Target, a DUF2853 family protein from Hyphomicrobiales: MSYPTYDLEKCLADIERFDSHPDRGAVERLTHYLLPTIQNHDAQFVATSEEQEVTYVEEKWAQDRLGASASAAHEAVAHVARQMKDTHNKSRITFYYLVAKKLGKLGAIPG

Starting design, a 94-residue minibinder: SKEKEEKMKELKKKFKEFMKKVEERKKEADEDSKEFLDYLINIAKFLEDNFSLYFSEDFEFVLKKKARKNPDLKDIYQEFQKLFKEFEEVKAIQ

Backbone model:
């Protein structure tokens, strides 16, 4: 049996724009974890201009799933939003990966 | 557990019925509604086929935002929410 796969190499290439040595295993786990979510085009991206999207990533991804404190989650998400400031369409997979990396939690990505 | 397996079979049947209802609804929908209904179908099929997998629930956040903007989708979205809650309850057995 095989899982449906998102194009892992495209995900890695996008992440490499911000991390020269991406953790391939972490990226693979993350693509599987987000697979049902990204079945919709808009859901493939994080709109960092929308407060509710930013708050969602802080509370559900950084805090609930990765175990960060509220202040660390806020700082990490803000950092990644700035890191990606010149990227108009911010990939959800890339954004989540970089938040986990900033928190030192790539090993905590489910999968 | 035998209880979990029986409830999973009943739930899969409900997902199939739901997807069928959504497909019928889609025939009369405008383009934005079709996109939402397609997403519901894709998620429902994923849940039906991959009951044992670990995955994010972020699609619920996305669906909620879309449904808020489209009042005509409120009833079908609420029906999905009931099914997803039941899915989570069955998955948590044991």
């Amino acid at each position: 049996m095989s899982y449906p796969t998102y194009d892992l190499e495209k995900c890695l290439a996008d992440i490499e724009r911000f991390d020269s040595h991406p953790d391939r295993g972490a990226v693979e786990r993350l693509t599987h974890y987000l697979l049902p979510t990204i079945q919709n085009h808009d859901a493939q991206f994080v709109a960092t201009s929308e407060e509710q999207e930013v708050t969602y990533v802080e509370e559900k991804w950084a805090q609930d799933r990765l175990g960060a404190s509220a202040s660390a989650a806020h700082e990490a998400v803000a950092h990644v939003a700035r890191q990606m400031k010149d990227t108009h369409n911010k990939s959800r997979i890339t954004f989540y990966y970089l938040v986990a990396k900033k928190l030192g939690k790539l090993g905590a990505i489910p999968g | 557990s035998k209880e979990k397996e029986e409830k999973m079979k009943e739930l899969k049947k409900k997902f199939k019925e739901f997807m069928k209802k959504v497909e019928e609804r889609k025939k009369e929908a405008d383009e934005d509604s079709k996109e939402f209904l397609d997403y519901l179908i894709n998620i429902a099929k994923f849940l039906e086929d991959n009951f044992s997998l670990y995955f994010s629930e972020d699609f619920e956040f996305v669906l909620k935002k879309k449904a808020r903007k489209n009042p005509d989708l409120k009833d079908i979205y609420q029906e999905f929410q009931k099914l997803f809650k039941e899915f989570e309850e069955v998955k948590a057995i044991q």

The site centres on the target's Tyr33 to Ala43, a stretch that includes Pro36 and Thr37, and extends to its Glu50, Glu53, Tyr56 and Tyr96. The binder meets it with helices 2 and 3 and the loop between them, and every replacement below is in the binder. All structures and effects are computed, not measured in an experiment.

## Mutant 1

Q: What happens with phenylalanine in place of both Tyr39 and Lys66, aspartate in place of Ser52 and glutamate in place of Leu53? Tyr39 hydrogen-bonds to the backbone of target Thr37, Lys66 pairs with target Asp42, and the two loop residues make no steady contact.

A: The set is predicted to be neutral, and the starting design remains the running best. Both polar links go, but the new rings lie against target Asn40 and the glutamate bonds to target His32, perhaps compensating.

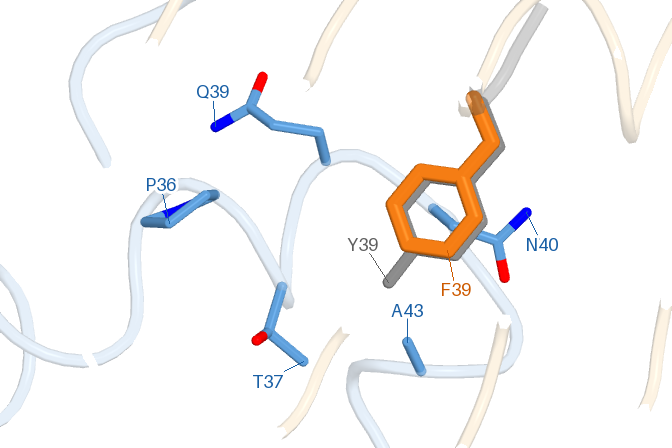
Phenylalanine (orange) in place of Tyr39 (gray), with target Thr37, Gln39 and Asn40 in blue. Dashes in these pictures mark polar contacts in a single prediction; the text follows the consensus of the predictions, so the two can differ.

## Mutant 2

Q: What about arginine in place of Tyr39, serine of Glu57, alanine of Phe59 and methionine of Phe61? The three rings cover target Pro36, Thr37 and Tyr56 between them, while Glu57 only grazes the target.

A: This is predicted to be severely damaging. No reliable complex emerges, plausibly because so much aromatic packing disappears at once.

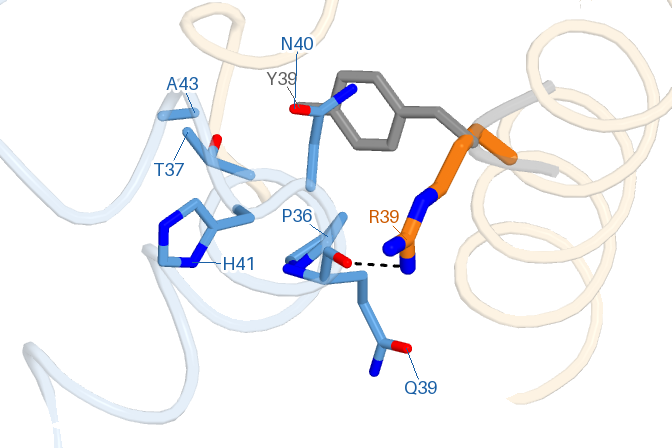
Arginine in place of Tyr39, with target Thr37, Gln39 and Asn40.

## Mutant 3

Q: How does the binder fare with leucine in place of Phe46, asparagine of Tyr54 and glycine of Ser56? Phe46, in helix 2, rests on target Leu35 and Pro36. In the loop, Tyr54 brushes target Tyr33, and Ser56 bonds to that residue's backbone and to target Thr37.

A: Predicted affinity increases, and all three replacements enter the running best. Leu46 additionally reaches target Tyr3 and Gln39, Gly56 keeps the backbone bond, and binder Ile43 settles onto target Pro36. Smaller side chains may allow a closer fit, though none can be credited alone.

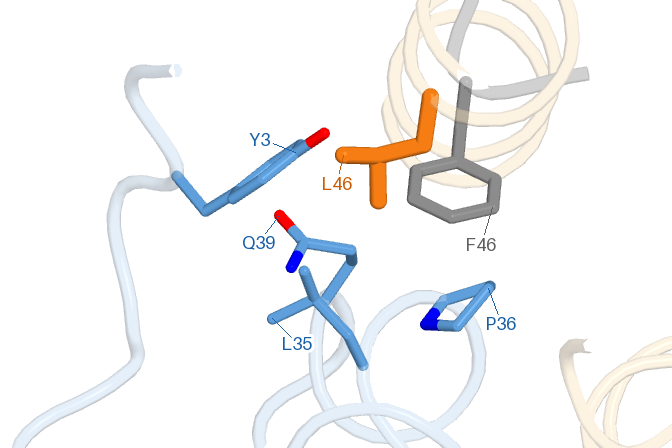
Leucine in place of Phe46, with target Tyr3, Leu35, Pro36 and Gln39.

## Mutant 4

Q: What follows from serine in place of Phe55, tryptophan of Glu57 and arginine of Phe61? The loop's Phe55 touches target His32 and Pro36, Glu57 skims target Arg65, and Phe61 in helix 3 covers target Gln52, Glu53 and Tyr56.

A: Predicted affinity decreases sharply. Ser55 loses target His32, and Arg61 pairs with target Glu53 but approaches target Arg92. Reduced packing and repulsion between the arginines probably outweigh the new salt bridge.

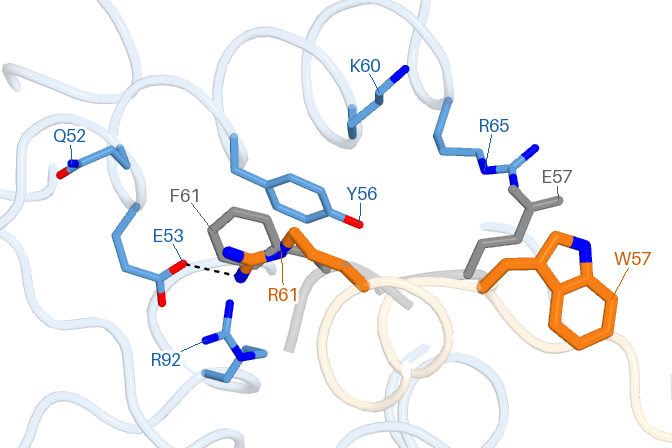
Arginine in place of Phe61 and tryptophan in place of Glu57, with target Glu53, Tyr56 and Arg92.

## Mutant 5

Q: And leucine in place of both Asn54 and Lys66, with methionine in place of Phe55? These respectively graze target Tyr33, pair with target Asp42 and cover target His32 and Pro36.

A: The mutant is predicted to be strongly deleterious. Met55 holds only target Pro36, and the salt bridge goes. Mutant 1 tolerates losing that bridge, so the missing ring is the likelier cause.

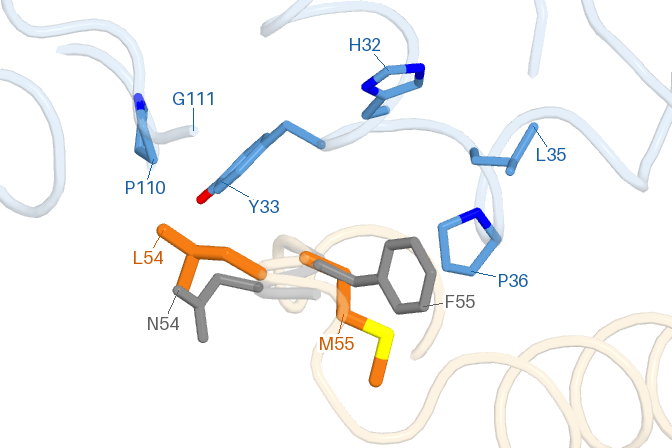
Methionine in place of Phe55 and leucine in place of Asn54, with target His32, Tyr33 and Pro36.

## Mutant 6

Q: What comes of leucine in place of Phe55, isoleucine of Gly56, glutamine of Glu57 and tryptophan of Val62? The three loop residues face target His32, Tyr33 and Pro36, and Val62 touches target Ala43.

A: They are predicted to impair binding greatly. Trp62 reaches target Asp42 and Arg92, but the binder shifts and loses its backbone bond to target Tyr33. Added bulk at binder position 56 or 62 may push it out of register.

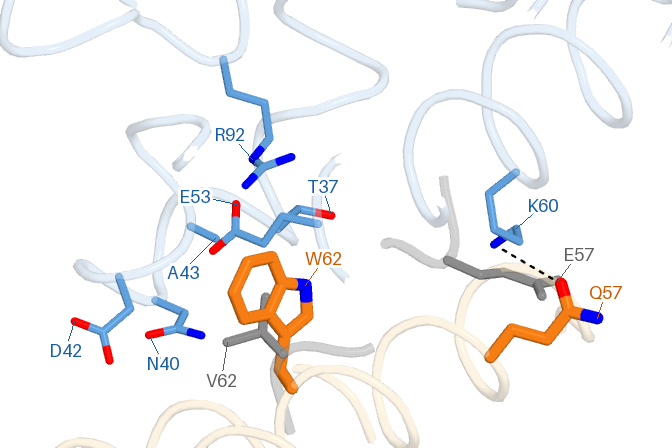
Tryptophan in place of Val62 and glutamine in place of Glu57, with target Ala43, Lys60 and Arg92.

## Mutant 7

Q: What is the effect of glutamate in place of Asn54, glycine of Glu57 and leucine of Glu88? The first two lightly touch target Tyr33, and Glu88 in helix 4 has no steady partner.

A: Predicted affinity decreases. The contacts hardly change and do not explain why, although a second consecutive glycine might loosen the loop.

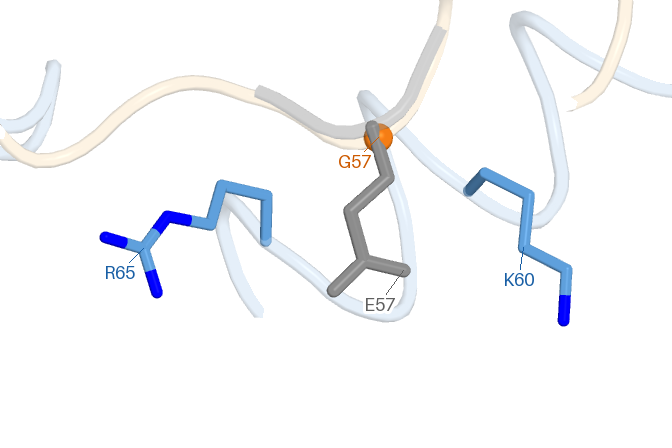
Glycine in place of Glu57, with target Lys60 and Arg65.

## Mutant 8

Q: What about aspartate in place of Glu35, glutamate of both Phe55 and Gly56, and leucine of Phe59? Glu35 bonds to target Asn40, Gly56 bonds to target Tyr33, and both rings lie on target Pro36.

A: The combination is predicted to be highly damaging. Asp35 keeps its bond, but Glu55 leaves target Pro36, Glu56 loses the backbone bond, and Leu59 no longer packs against target Thr37. Charges seem ill suited to this largely nonpolar patch.

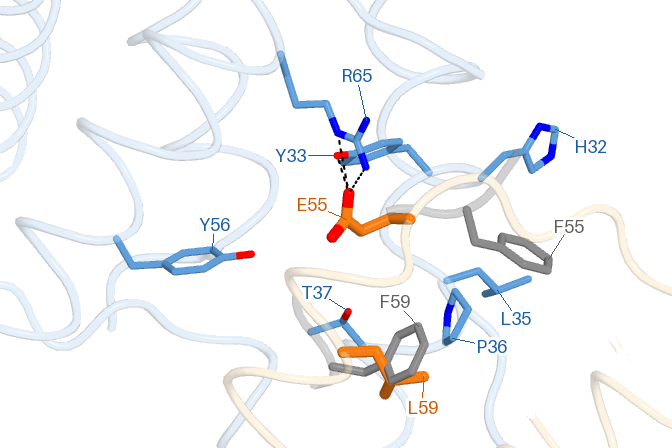
Glutamate in place of Phe55 and leucine in place of Phe59, with target Tyr33, Pro36 and Thr37.

## Mutant 9

Q: What happens with lysine in place of Asn42, glutamate of Lys45, aspartate of Glu57 and glutamine of Val62? Asn42 touches target Gln39, Lys45 has no steady partner, Glu57 skims target Arg65, and Val62 meets target Ala43.

A: The set is predicted to be beneficial, and all four join the running best. Asp57 forms a salt bridge with target Arg65, while Gln62 keeps the valine's contact and adds a hydrogen bond to target Glu53. These links probably supply the gain, since Lys42 and Glu45 add no contacts.

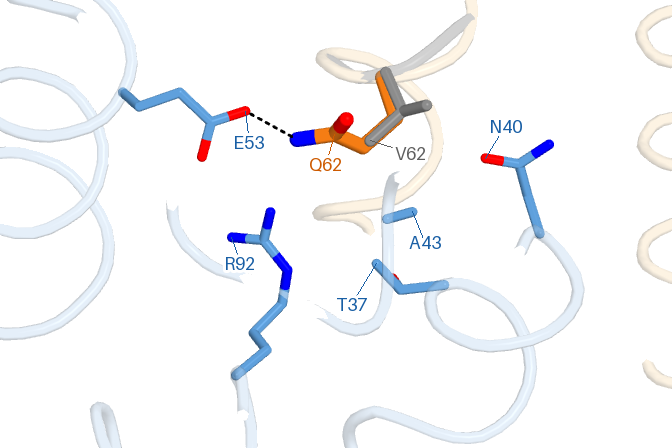
Glutamine in place of Val62, with target Ala43 and Glu53.

## Mutant 10

Q: How about histidine in place of Glu35, valine of Ile43, isoleucine of Leu53 and tyrosine of Asp58? The first three touch target Asn40, Pro36 and Tyr3, respectively. Asp58, in helix 3, nestles among target Leu34, Thr37 and Tyr56 and hydrogen-bonds to target Tyr96.

A: Predicted affinity falls steeply. Tyr58 bonds to target Glu53 instead of Tyr96, binder Tyr39 leaves target Thr37, and the bridge to target Arg65 breaks. The ring is probably too large for the aspartate's niche.

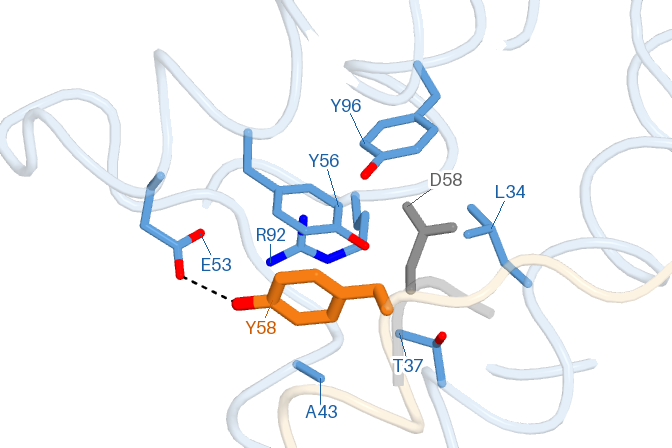
Tyrosine in place of Asp58, with target Thr37, Glu53, Tyr56 and Tyr96.

## Mutant 11

Q: What if tyrosine in place of Asp58 comes with histidine in place of Leu53, leucine of Phe55 and asparagine of Lys66? In that order, the old residues contact target Tyr96, Tyr3, Pro36 and Asp42.

A: This is predicted to be very deleterious. Tyr58 finds new hydrogen bonds but again loses target Tyr96, and Asn66 makes no salt bridge. The new bonds apparently cannot replace the original fit.

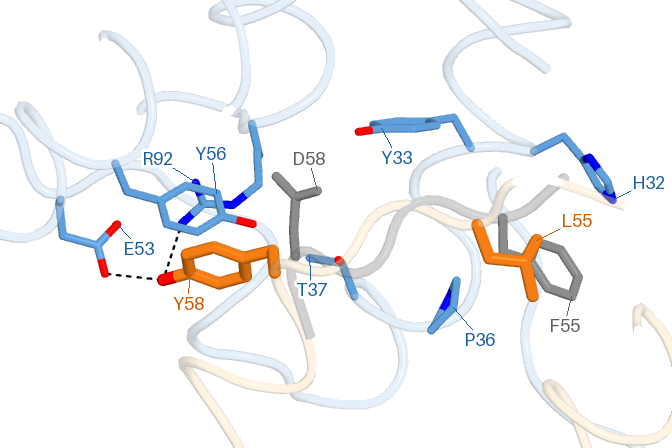
Tyrosine in place of Asp58 and leucine in place of Phe55, with target Pro36, Glu53 and Arg92.

## Mutant 12

Q: What do isoleucine in place of both Met19 and Val90, and lysine in place of Glu89, do? These positions in helices 1 and 4 have no lasting target contact.

A: They are predicted to be neutral and are not carried forward. The new side chains also stay off the target, which likely explains the result.

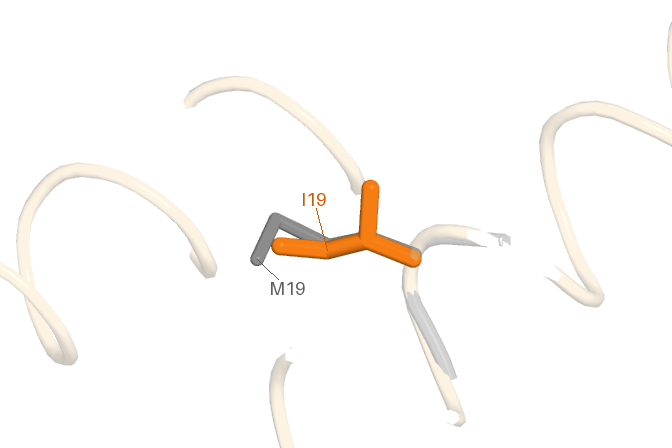
Isoleucine in place of Met19, with no target residue near enough to show.

## Mutant 13

Q: And aspartate in place of Glu35, valine of Ile43 and asparagine of Asp49, all in helix 2? Glu35 bonds to target Asn40, Ile43 touches target Pro36, and Asp49 has no steady partner.

A: The replacements are predicted to be tolerated, leaving the running best unchanged. Asp35 and Val43 preserve those contacts, so shorter side chains of similar chemistry seem sufficient here.

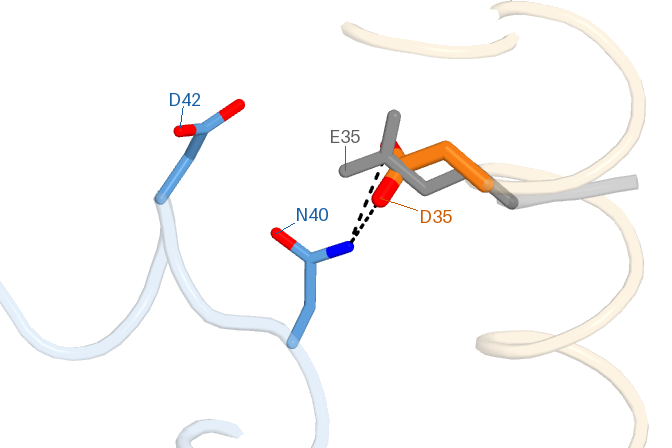
Aspartate in place of Glu35, with target Asn40 and Asp42.

## Mutant 14

Q: What results from tryptophan in place of Tyr39, phenylalanine of Asp58 and methionine of both Leu46 and Phe59? All four contact target Pro36 or Thr37, and Asp58 also bonds to target Tyr96.

A: The mutant is predicted to impair binding severely. Much of the packing survives, but these positions lose their hydrogen bonds to target Thr37 and Tyr96. Despite new bonds to the target's backbone, those particular links appear hard to replace.

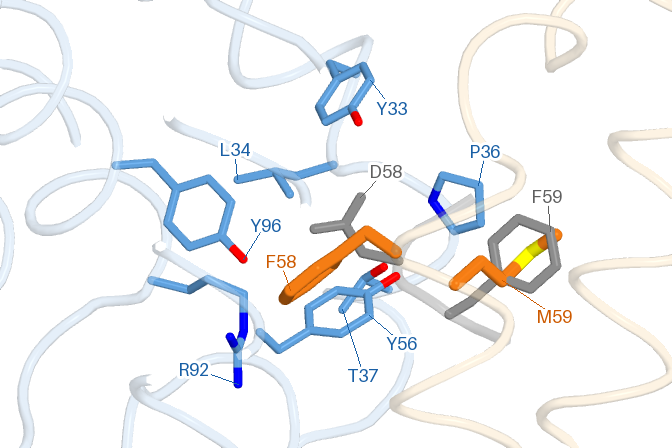
Phenylalanine in place of Asp58 and methionine in place of Phe59, with target Pro36, Thr37 and Tyr96.

## Mutant 15

Q: What about aspartate in place of Glu35, methionine of Leu40 and phenylalanine of Leu47? Only Glu35 steadily contacts the target, at Asn40.

A: A large decrease in affinity is predicted. Phe47 reaches target Pro36, but Asp35 disengages and helix 3 loses some packing. Since mutant 13 tolerates Asp35, replacing the leucines may disturb how the binder's helices sit together.

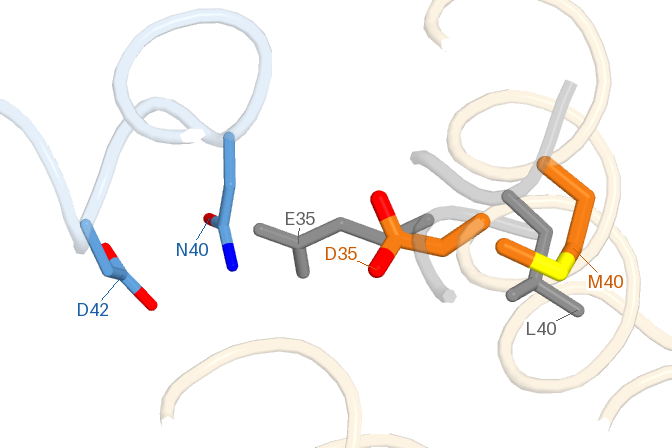
Aspartate in place of Glu35 and methionine in place of Leu40, with target Asn40 and Asp42.

## Mutant 16

Q: How does the binder respond to arginine in place of Glu35, phenylalanine of Leu53, glutamate of Asp57 and isoleucine of Phe61? Their respective target partners include Asn40, Tyr3, Arg65 and Gln52.

A: The set is predicted to be strongly damaging. The binder shifts, Glu57 fails to bridge to target Arg65, and Ile61 retains only target Tyr56. Arg35 also loses contact, so several losses probably add up.

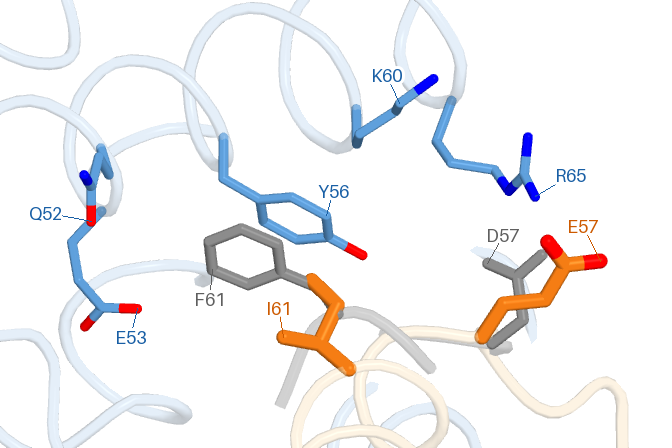
Isoleucine in place of Phe61 and glutamate in place of Asp57, with target Gln52, Tyr56 and Arg65.

## Mutant 17

Q: What follows from asparagine in place of Tyr39, methionine of Gly56, glutamate of Asp57 and lysine of Gln62? The old residues make polar links to target Thr37, Tyr33, Arg65 and Glu53, respectively.

A: Predicted affinity decreases greatly. The binder cannot be placed with confidence, perhaps because four attachment points change together.

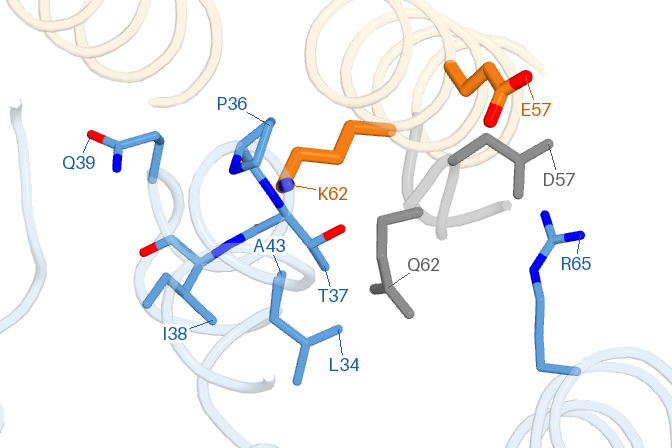
Glutamate in place of Asp57 and lysine in place of Gln62, laid onto the running best's pose, with target Thr37, Ala43 and Arg65.

## Mutant 18

Q: And alanine in place of Leu46, serine of Gly56 and methionine of Asp58? Leu46 covers target Leu35, Pro36 and Gln39, while the others bond to target Tyr33 and Tyr96.

A: These are predicted to be highly deleterious, and no dependable bound structure results. Serine makes the backbone bond in the starting design, so suspicion falls more on Ala46 and Met58.

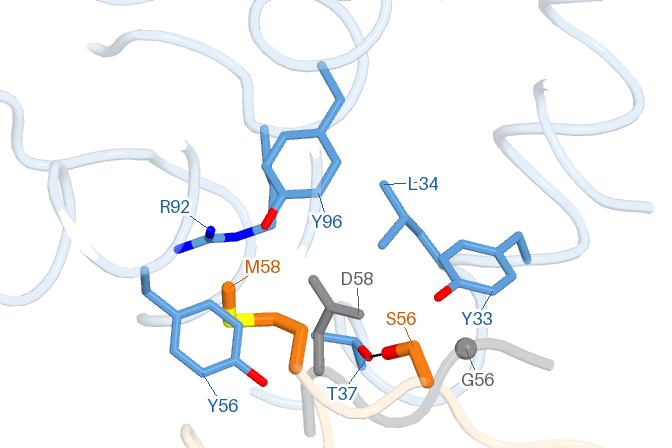
Methionine in place of Asp58 and serine in place of Gly56, with target Tyr33, Thr37 and Tyr96.

## Mutant 19

Q: What happens with methionine in place of Lys42, leucine of Ile43 and arginine of Lys66? Lys42 touches target Gln39, Ile43 touches target Pro36, and Lys66 engages target Asn40 and Asp42.

A: They are predicted to impair binding heavily. Met42 and Leu43 keep their partners, but Arg66 loses the salt bridge, and binder Tyr39 and Asp58 stop packing against target Thr37. Altered side-chain shapes may unsettle the centre of the interface, though no single cause is isolated.

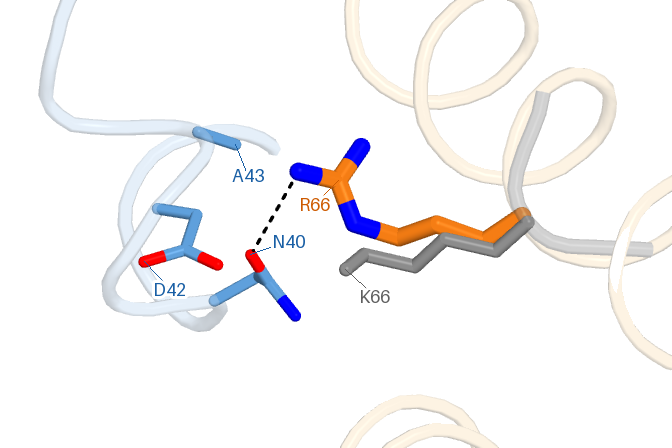
Arginine in place of Lys66, with target Asn40, Asp42 and Ala43.

## The overall best

Mutant 9 is the best design: SKEKEEKMKELKKKFKEFMKKVEERKKEADEDSKEFLDYLIKIAELLEDNFSLNFGDDFEFQLKKKARKNPDLKDIYQEFQKLFKEFEEVKAIQ

It carries Leu46, Asn54 and Gly56 from mutant 3, plus Lys42, Glu45, Asp57 and Gln62. Its predicted affinity is far above that of the starting design, and its interface is modelled with confidence.

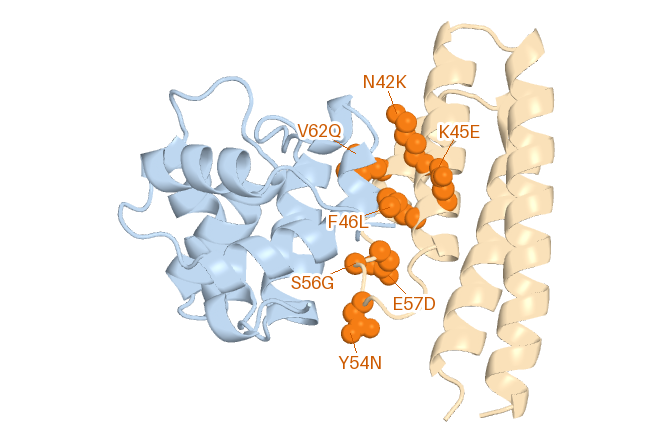
The final complex, with the target pale blue, the binder pale orange and side chains that differ from the start as orange spheres.

## What this target wants

The predictions favor a hydrophobic cradle around target Pro36, built from binder Ile43, Leu46, Phe55 and Phe59, with Tyr39 lying over target Thr37. They also favor compact residues where the loop enters helix 3: Gly56 for the backbone bond to target Tyr33, Asp57 to pair with target Arg65, and Asp58 to bond to target Tyr96. Farther along, aromatic Phe61, polar Gln62 and positive Lys65 meet the region around target Glu53. Binder Lys66 pairs with target Asp42, although one mutant tolerates phenylalanine there.

The predictions disfavor bulk at binder positions 56 and 58, and loss of the rings at 55, 59 and 61. Every such mutant fares far worse, but each carries several replacements, so these are patterns and not isolated effects. Even conservative replacements deserve caution when they loosen the binder's modelled hold on target Thr37.